# Mutations in a minibinder against protocadherin alpha-1

The target was a cadherin domain of human protocadherin alpha-1.

Target sequence: DQAVYRVHLLETTANGTLVTTLNASDADEGVNGEVVFSFDSGISRDIQEKFKVDSSSGEIRLIDKLDYEETKSYEIQVKAVDKGSPPMSNHCKVLVKVLDVNDNAPEL

Starting binder sequence: SDFMAELVPAFERQLRAATSILRQIRIYRRMIGYIEEFIREVREEGLQASEAELNRAKRQLALRKRELRRAEALA

The predicted pose of the binder on its target:
Amino acid sequence: DQAVYRVHLLETTANGTLVTTLNASDADEGVNGEVVFSFDSGISRDIQEKFKVDSSSGEIRLIDKLDYEETKSYEIQVKAVDKGSPPMSNHCKVLVKVLDVNDNAPEL
Amino acid sequence: SDFMAELVPAFERQLRAATSILRQIRIYRRMIGYIEEFIREVREEGLQASEAELNRAKRQLALRKRELRRAEALA
């Protein structure tokens, strides 16, 4: 069963902002509870430029500016590998919707 | 993180900067729309939100609707 995390971000969201934290219980039961998070191997360049996943904590953070006109949504595929014996891997998905908050008054 | 905690300050900054009542009205309408969609998506689409965040969104919605009505009366 694949976990899906849905979140909204404003395009004005600051670099470094926490997007979401992946739940280790969705991945597994490794030795001493350790799980390693990473983007799936096929992850797009756009996502790698905008987001970072912390391998130990599962925190996904924004690392570049968002632009609503450029991209209105991201589908981020993440894998979690437990360090058990045998190692097990699970996948989850983070769906990010980017919202335009700017009020662009007519400039005529 | 908490979407409402990002959304409210962002729109409040725009409201403080607005120089006309018509701009304020546009800002309120956009804010209300985002809050309504947020509430609907939590209720119906599985958008992540805590109960506390959802309650804050409902309170914000009521407040901004009242503020919009006042602004519309002045326009």

All structures and changes in binding reported here were predicted by computation, and none was measured.

## Pro9→Ser/Tyr34→Phe

The Pro9→Ser/Tyr34→Phe mutant was predicted to bind far more tightly than the starting design and became the reference, the design on which later mutants were built. In helix 2, Tyr34 had lain against target Leu99 and Asp100, hydrogen bonding to the latter's backbone. Phenylalanine, lacking the hydroxyl, rested on target Leu99 and Val101, plausibly a better nonpolar match. Binder Phe3 also reached target Leu9, while Glu37 lost its salt bridge to target Lys97. Position 9 in helix 1 made no lasting contact, but removing proline may have steadied the helix, so either mutation could have contributed.

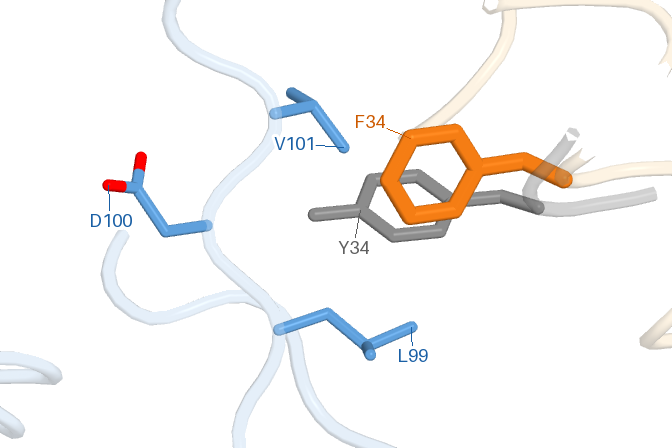
Tyr34→Phe is shown with the old side chain in gray, the new one in orange and target Leu99, Asp100 and Val101 in blue. Each close-up shows one of several predicted models, with close polar atoms joined by dashes; only those that persist from model to model count as bonds in the text.

## Arg30→Leu/Glu41→Thr

Applied to the reference, Arg30→Leu/Glu41→Thr was predicted to be highly detrimental to binding and was discarded. In helix 2, Arg30 had hydrogen bonded to the backbone of target Val101, whereas leucine lay against the charged target Asp103. Further along, threonine still touched target His8 but lacked the glutamate's hydrogen bond to it and salt bridge to target Lys97. These combined polar losses probably explained the decline.

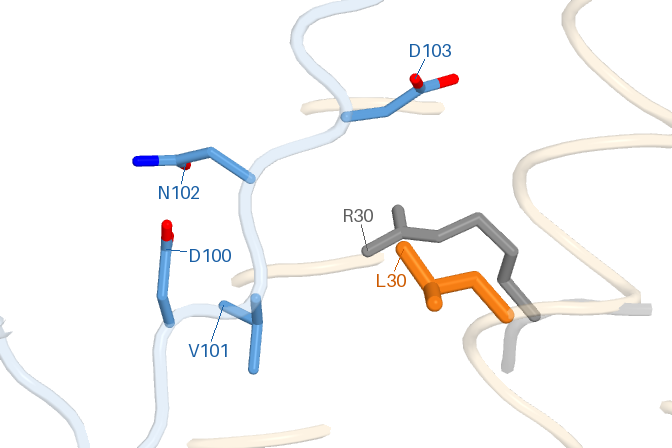
Arg30→Leu is shown with target Asp100, Val101, Asn102 and Asp103.

## Leu7→Ile/Arg26→Lys

Under Leu7→Ile/Arg26→Lys, the modelled interaction was strongly disfavoured, and the reference stood. In helix 1, Leu7 had only grazed target Leu10 and Val101, and isoleucine settled against Leu10. In helix 2, lysine kept the charge of Arg26 but not its salt bridge to target Asp103. The effects of the two mutations could not be separated.

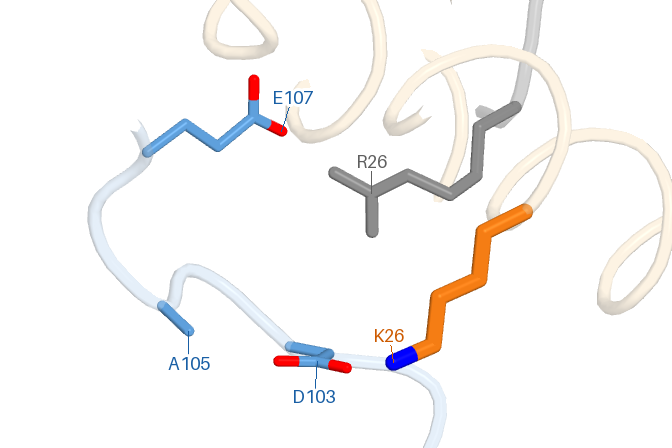
Arg26→Lys is shown with target Asp103, Ala105 and Glu107.

## Arg30→Thr/Gly46→Tyr

With Arg30→Thr/Gly46→Tyr, the binder was expected to bind far less tightly, and neither mutation was kept. The mutant could not be placed reliably on the target, leaving its contacts unknown. Threonine may have been too short to reach the target backbone as Arg30 had, or the loop near target Arg6 may have needed glycine's flexibility.

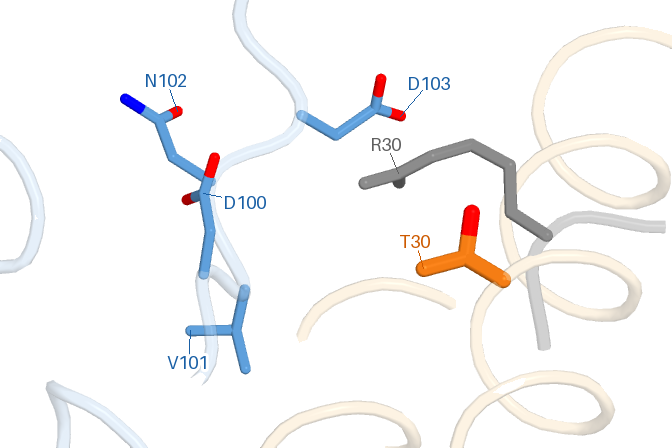
Arg30→Thr is shown with target Asp100, Val101, Asn102 and Asp103.

## Leu7→Val/Arg26→Asn

The Leu7→Val/Arg26→Asn mutant was predicted to bind about as tightly as the reference, which was retained. Valine rested on target Leu10, and asparagine gave up the salt bridge to target Asp103. Binder Arg30 paired with Asp103 instead, perhaps compensating, although it released the backbone of target Val101 and binder Arg23 lost its bridge to target Glu107. The Arg26 bridge was thus dispensable here, so its loss alone did not explain the earlier lysine mutant.

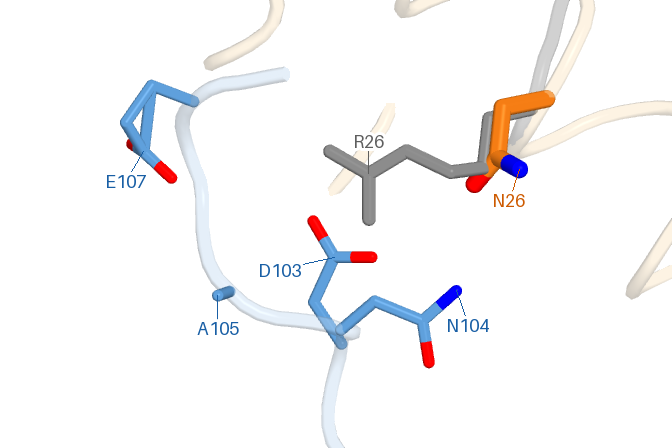
Arg26→Asn is shown with target Asp103, Asn104, Ala105 and Glu107.

## Phe11→Ile/Leu47→Lys

Phe11→Ile/Leu47→Lys was computed to be very damaging to binding and was set aside. No dependable binding geometry emerged. In the reference, Phe11 of helix 1 had covered target Val101, and the loop residue Leu47 had lain along target Arg6, Val7 and His8. A smaller side chain may have covered the valine poorly, or lysine may have been repelled by the arginine.

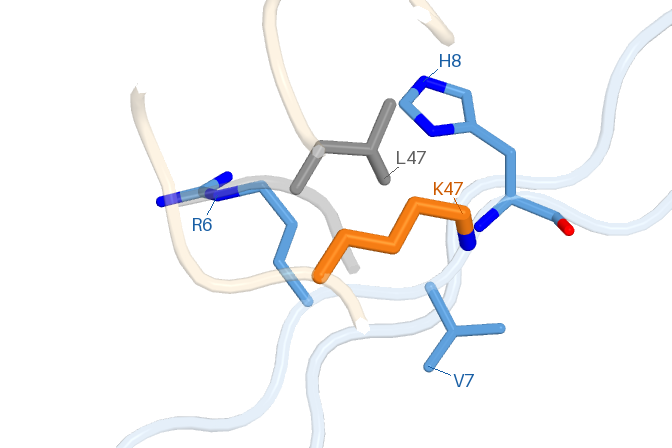
Leu47→Lys is shown with target Arg6, Val7 and His8.

## Leu7→Met/Gln14→Met

Under Leu7→Met/Gln14→Met, binding was predicted to be heavily disfavoured, leaving the reference in place. Met7, like leucine, merely brushed target Leu10 and Val101. Also in helix 1, Gln14 had hydrogen bonded to the backbone of target Val101, while its replacement leaned on target Asp103. The methionine side chain cannot donate that bond, making position 14 the likelier cause.

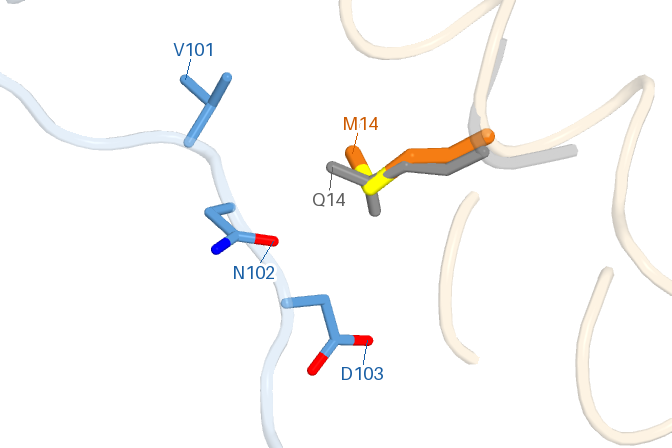
Gln14→Met is shown with target Val101, Asn102 and Asp103.

## Glu6→Ser/Leu7→Glu

With Glu6→Ser/Leu7→Glu, much weaker binding was expected, and the pair was dropped. Both original helix 1 residues had lightly touched target Leu10, but the mutant's placement was too uncertain to assign contacts. A carboxylate at position 7, beside the nonpolar target Leu10 and Val101, would plausibly have shed water without finding a partner.

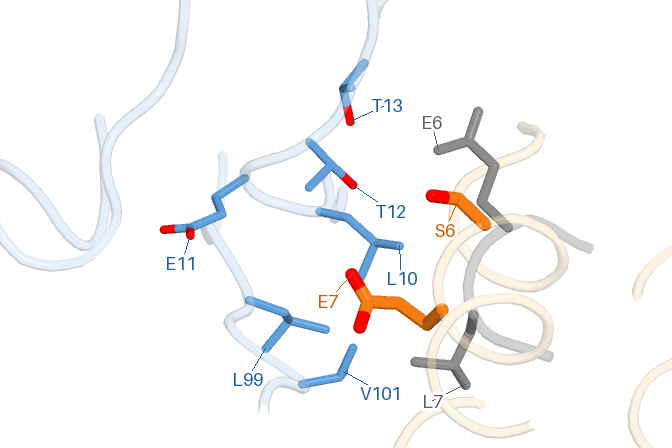
Glu6→Ser/Leu7→Glu is laid onto the reference's pose, with target residues including Leu10, Thr13, Leu99 and Val101.

## Ala17→Lys/Glu41→Asp

The Ala17→Lys/Glu41→Asp mutant was predicted to bind less tightly than the reference and was not adopted. Position 17 in helix 1 had no stable target contact in either form. Aspartate, one methylene shorter than glutamate, kept the hydrogen bond to target His8 but lost the salt bridge to target Lys97. Binder Gln48 also lost its hydrogen bond to target Thr20, and both losses may have counted.

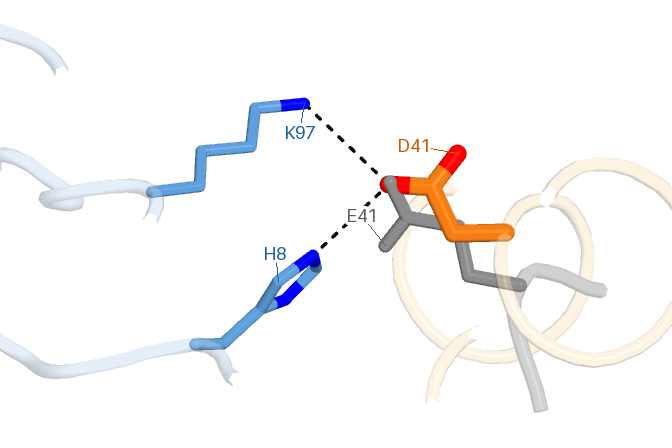
Glu41→Asp is shown with target His8 and Lys97.

## Gly33→Ser/Leu47→Phe

Applied to the reference, Gly33→Ser/Leu47→Phe was predicted to be highly beneficial for binding, and this mutant became the new reference. Phe47 kept leucine's contacts with target Arg6, Val7 and His8 and extended to Lys97, while binder Phe38 and Glu41 closed against target His8. The larger ring appeared to fill out the packing across these strands. Position 33 made no steady contact before or after, although replacing glycine may have stiffened helix 2.

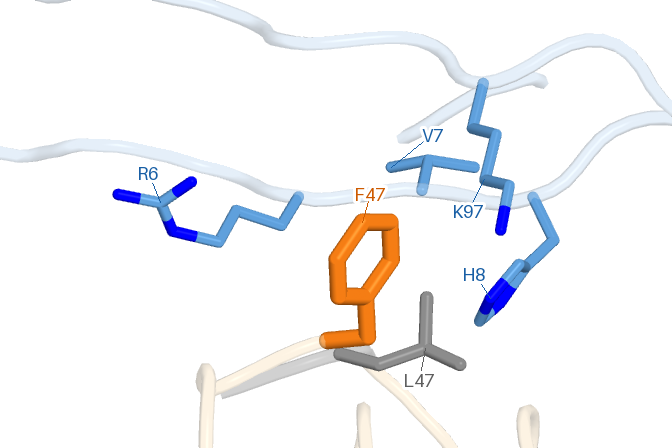
Leu47→Phe is shown with target Arg6, Val7, His8 and Lys97.

## Arg23→Asn/Phe34→Met

Under Arg23→Asn/Phe34→Met, predicted binding was essentially unaffected, and the reference was kept. In helix 2, asparagine gave up the salt bridges of Arg23 to target Asp103 and Glu107. Met34 left target Asp100 but still covered Leu99 and Val101, suggesting that nonpolar bulk mattered more than a ring. Binder Ala10 and Gln14 gained packing against target Val101 and Asp103, respectively, while Arg30 lost its bond to the Val101 backbone.

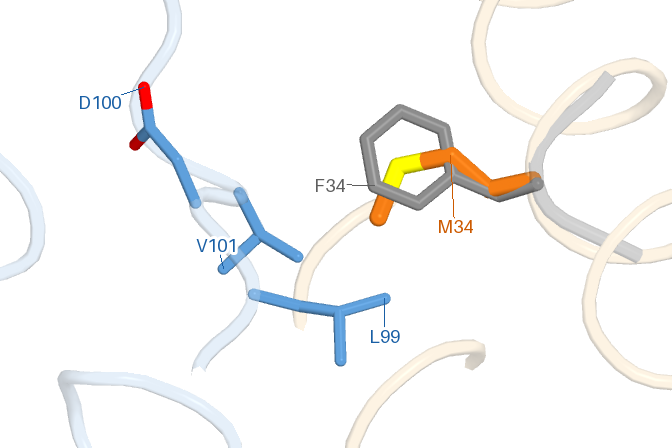
Phe34→Met is shown with target Leu99, Asp100 and Val101.

## Glu6→Asp/Gly46→Gln

With Glu6→Asp/Gly46→Gln, the binder was expected to bind much less tightly, and the mutant was discarded. Both positions gained contact, Asp6 against target Leu10 and Gln46 through a backbone hydrogen bond to target Arg6. However, binder Glu41 lost its packing against target His8, and Gln48 its bond to target Thr20. Replacing glycine may have distorted the loop, consistent with the earlier tyrosine mutant, although neither isolated position 46.

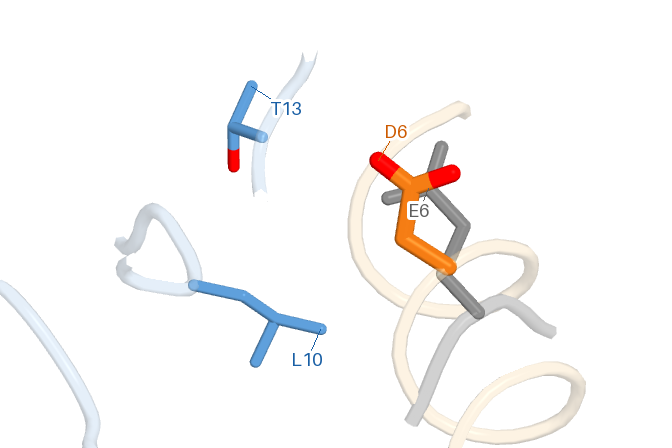
Glu6→Asp is shown with target Leu10 and Thr13.

## Ser1→Thr/Glu41→Asp

The Ser1→Thr/Glu41→Asp mutant was computed to bind about as tightly as the reference and did not replace it. The binder's first residue still only skimmed the target near Thr17. This time Asp41 preserved the contacts with target His8 and the salt bridge to target Lys97, which binder Glu37 also engaged. Whether the shorter acid sufficed seemed to depend on its surroundings, which now included Phe47.

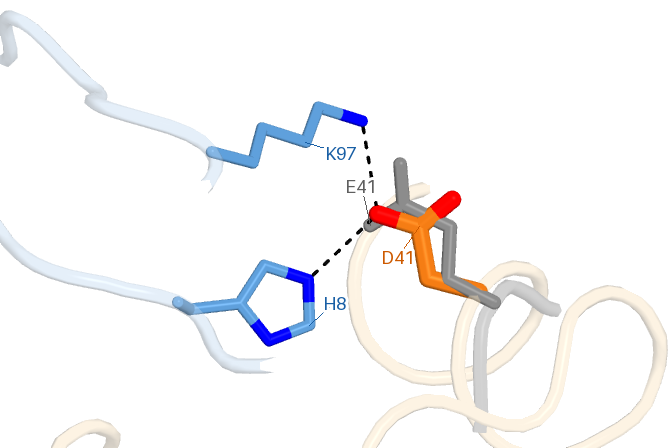
Glu41→Asp is shown beside target His8 and Lys97.

## Gln14→Arg/Arg23→Glu

Gln14→Arg/Arg23→Glu was predicted to be neutral for binding and was not carried forward. Unlike methionine, Arg14 preserved the hydrogen bond to the backbone of target Val101, and it added a salt bridge to target Asp103. Glu23 lost contact with target Asp103 and Glu107, as like charges would suggest. Binder Arg30 moved from the Val101 backbone to Asp103, so the new salt bridges may have offset the losses.

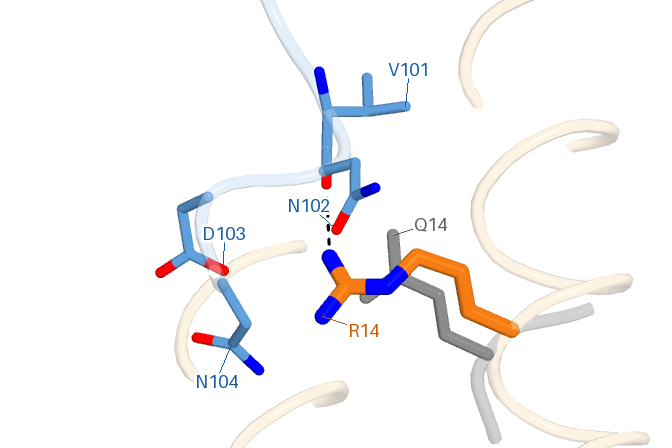
Gln14→Arg is shown with target Val101, Asn102, Asp103 and Asn104.

## Phe47→Leu/Gln48→Asn

Under Phe47→Leu/Gln48→Asn, the modelled interaction was greatly disfavoured, and the reference stood. In the loop, Asn48 kept glutamine's backbone pairing with target Arg6 and hydrogen bond to target Thr20. Leucine, however, no longer reached target Lys97, and binder Phe38 and Glu41 lost their packing against target His8. This reversal of the earlier gains pointed to position 47, without excluding a cost from asparagine.

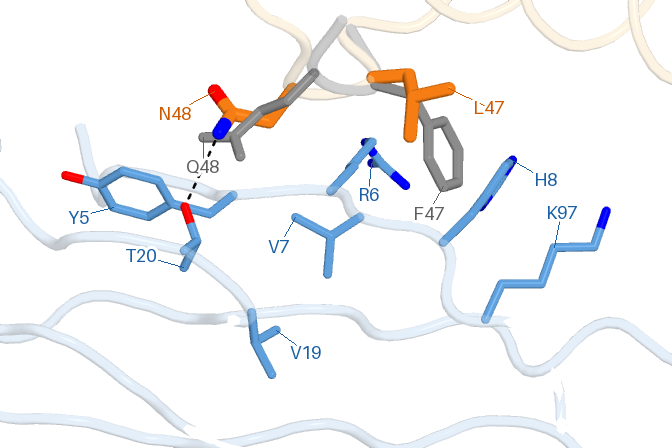
Phe47→Leu/Gln48→Asn is shown with target residues including Arg6, Val7, His8, Thr20 and Lys97.

## Phe11→Met/Thr19→Arg

With Phe11→Met/Thr19→Arg, the binder was expected to bind roughly as tightly as before, and the reference was unchanged. Methionine covered target Val101 as phenylalanine had, suggesting that a flexible nonpolar chain could serve there. Loop position 19 remained in only glancing contact with target Glu107, and binder Gln48 gained a contact with target Val7.

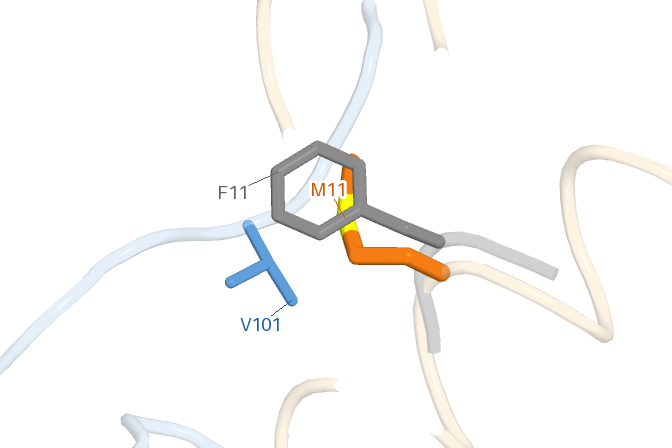
Phe11→Met is shown with target Val101.

## The final design and the target's preferences

The best design carried Pro9→Ser/Gly33→Ser/Tyr34→Phe/Leu47→Phe. It was predicted to bind far more tightly than the starting design, with a confidently modelled interface.

Final binder sequence: SDFMAELVSAFERQLRAATSILRQIRIYRRMISFIEEFIREVREEGFQASEAELNRAKRQLALRKRELRRAEALA

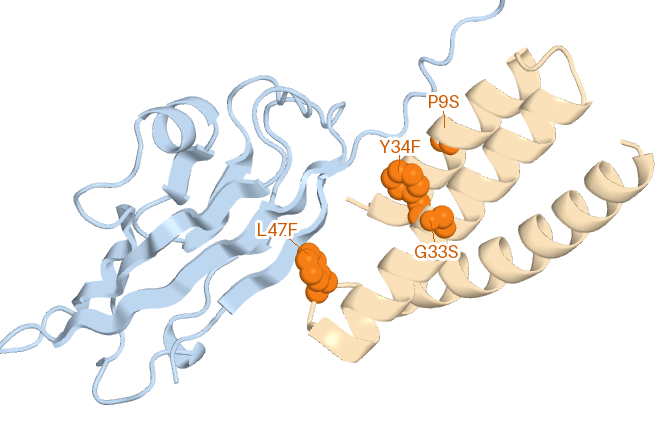
The final complex is shown with the target in pale blue, the binder in pale orange and the side chains that differ from the start as orange spheres.

Because mutations came in pairs, the preferences of single positions remained inferences. The predictions favoured large nonpolar side chains on the target's strands and adjoining loop: Phe3 on target His8, Leu9, Leu10 and Leu99, Phe38 on target His8, and phenylalanine over leucine at position 47, spanning target Arg6, Val7, His8 and Lys97. Phenylalanine or methionine suited binder positions 11 and 34, around target Val101.

Among polar contacts, the predictions favoured a hydrogen bond donor at position 14 for the backbone of target Val101, arginine at position 30, and an acid at position 41 for target His8 and Lys97, most dependably glutamate. Binder Glu45 and Gln48 held target Arg6 through backbone hydrogen bonds, with Gln48 also reaching target Thr20. Target Asp103 was met by arginines, although Arg23 and Arg26 could each be replaced in some mutants.

The changes to avoid were those seen in mutants with much weaker predicted binding: an acid at position 7, lysine at 47, a nonpolar residue at 14, shorter uncharged residues at 30 or 41, replacement of Gly46, and the combination Leu7→Ile/Arg26→Lys.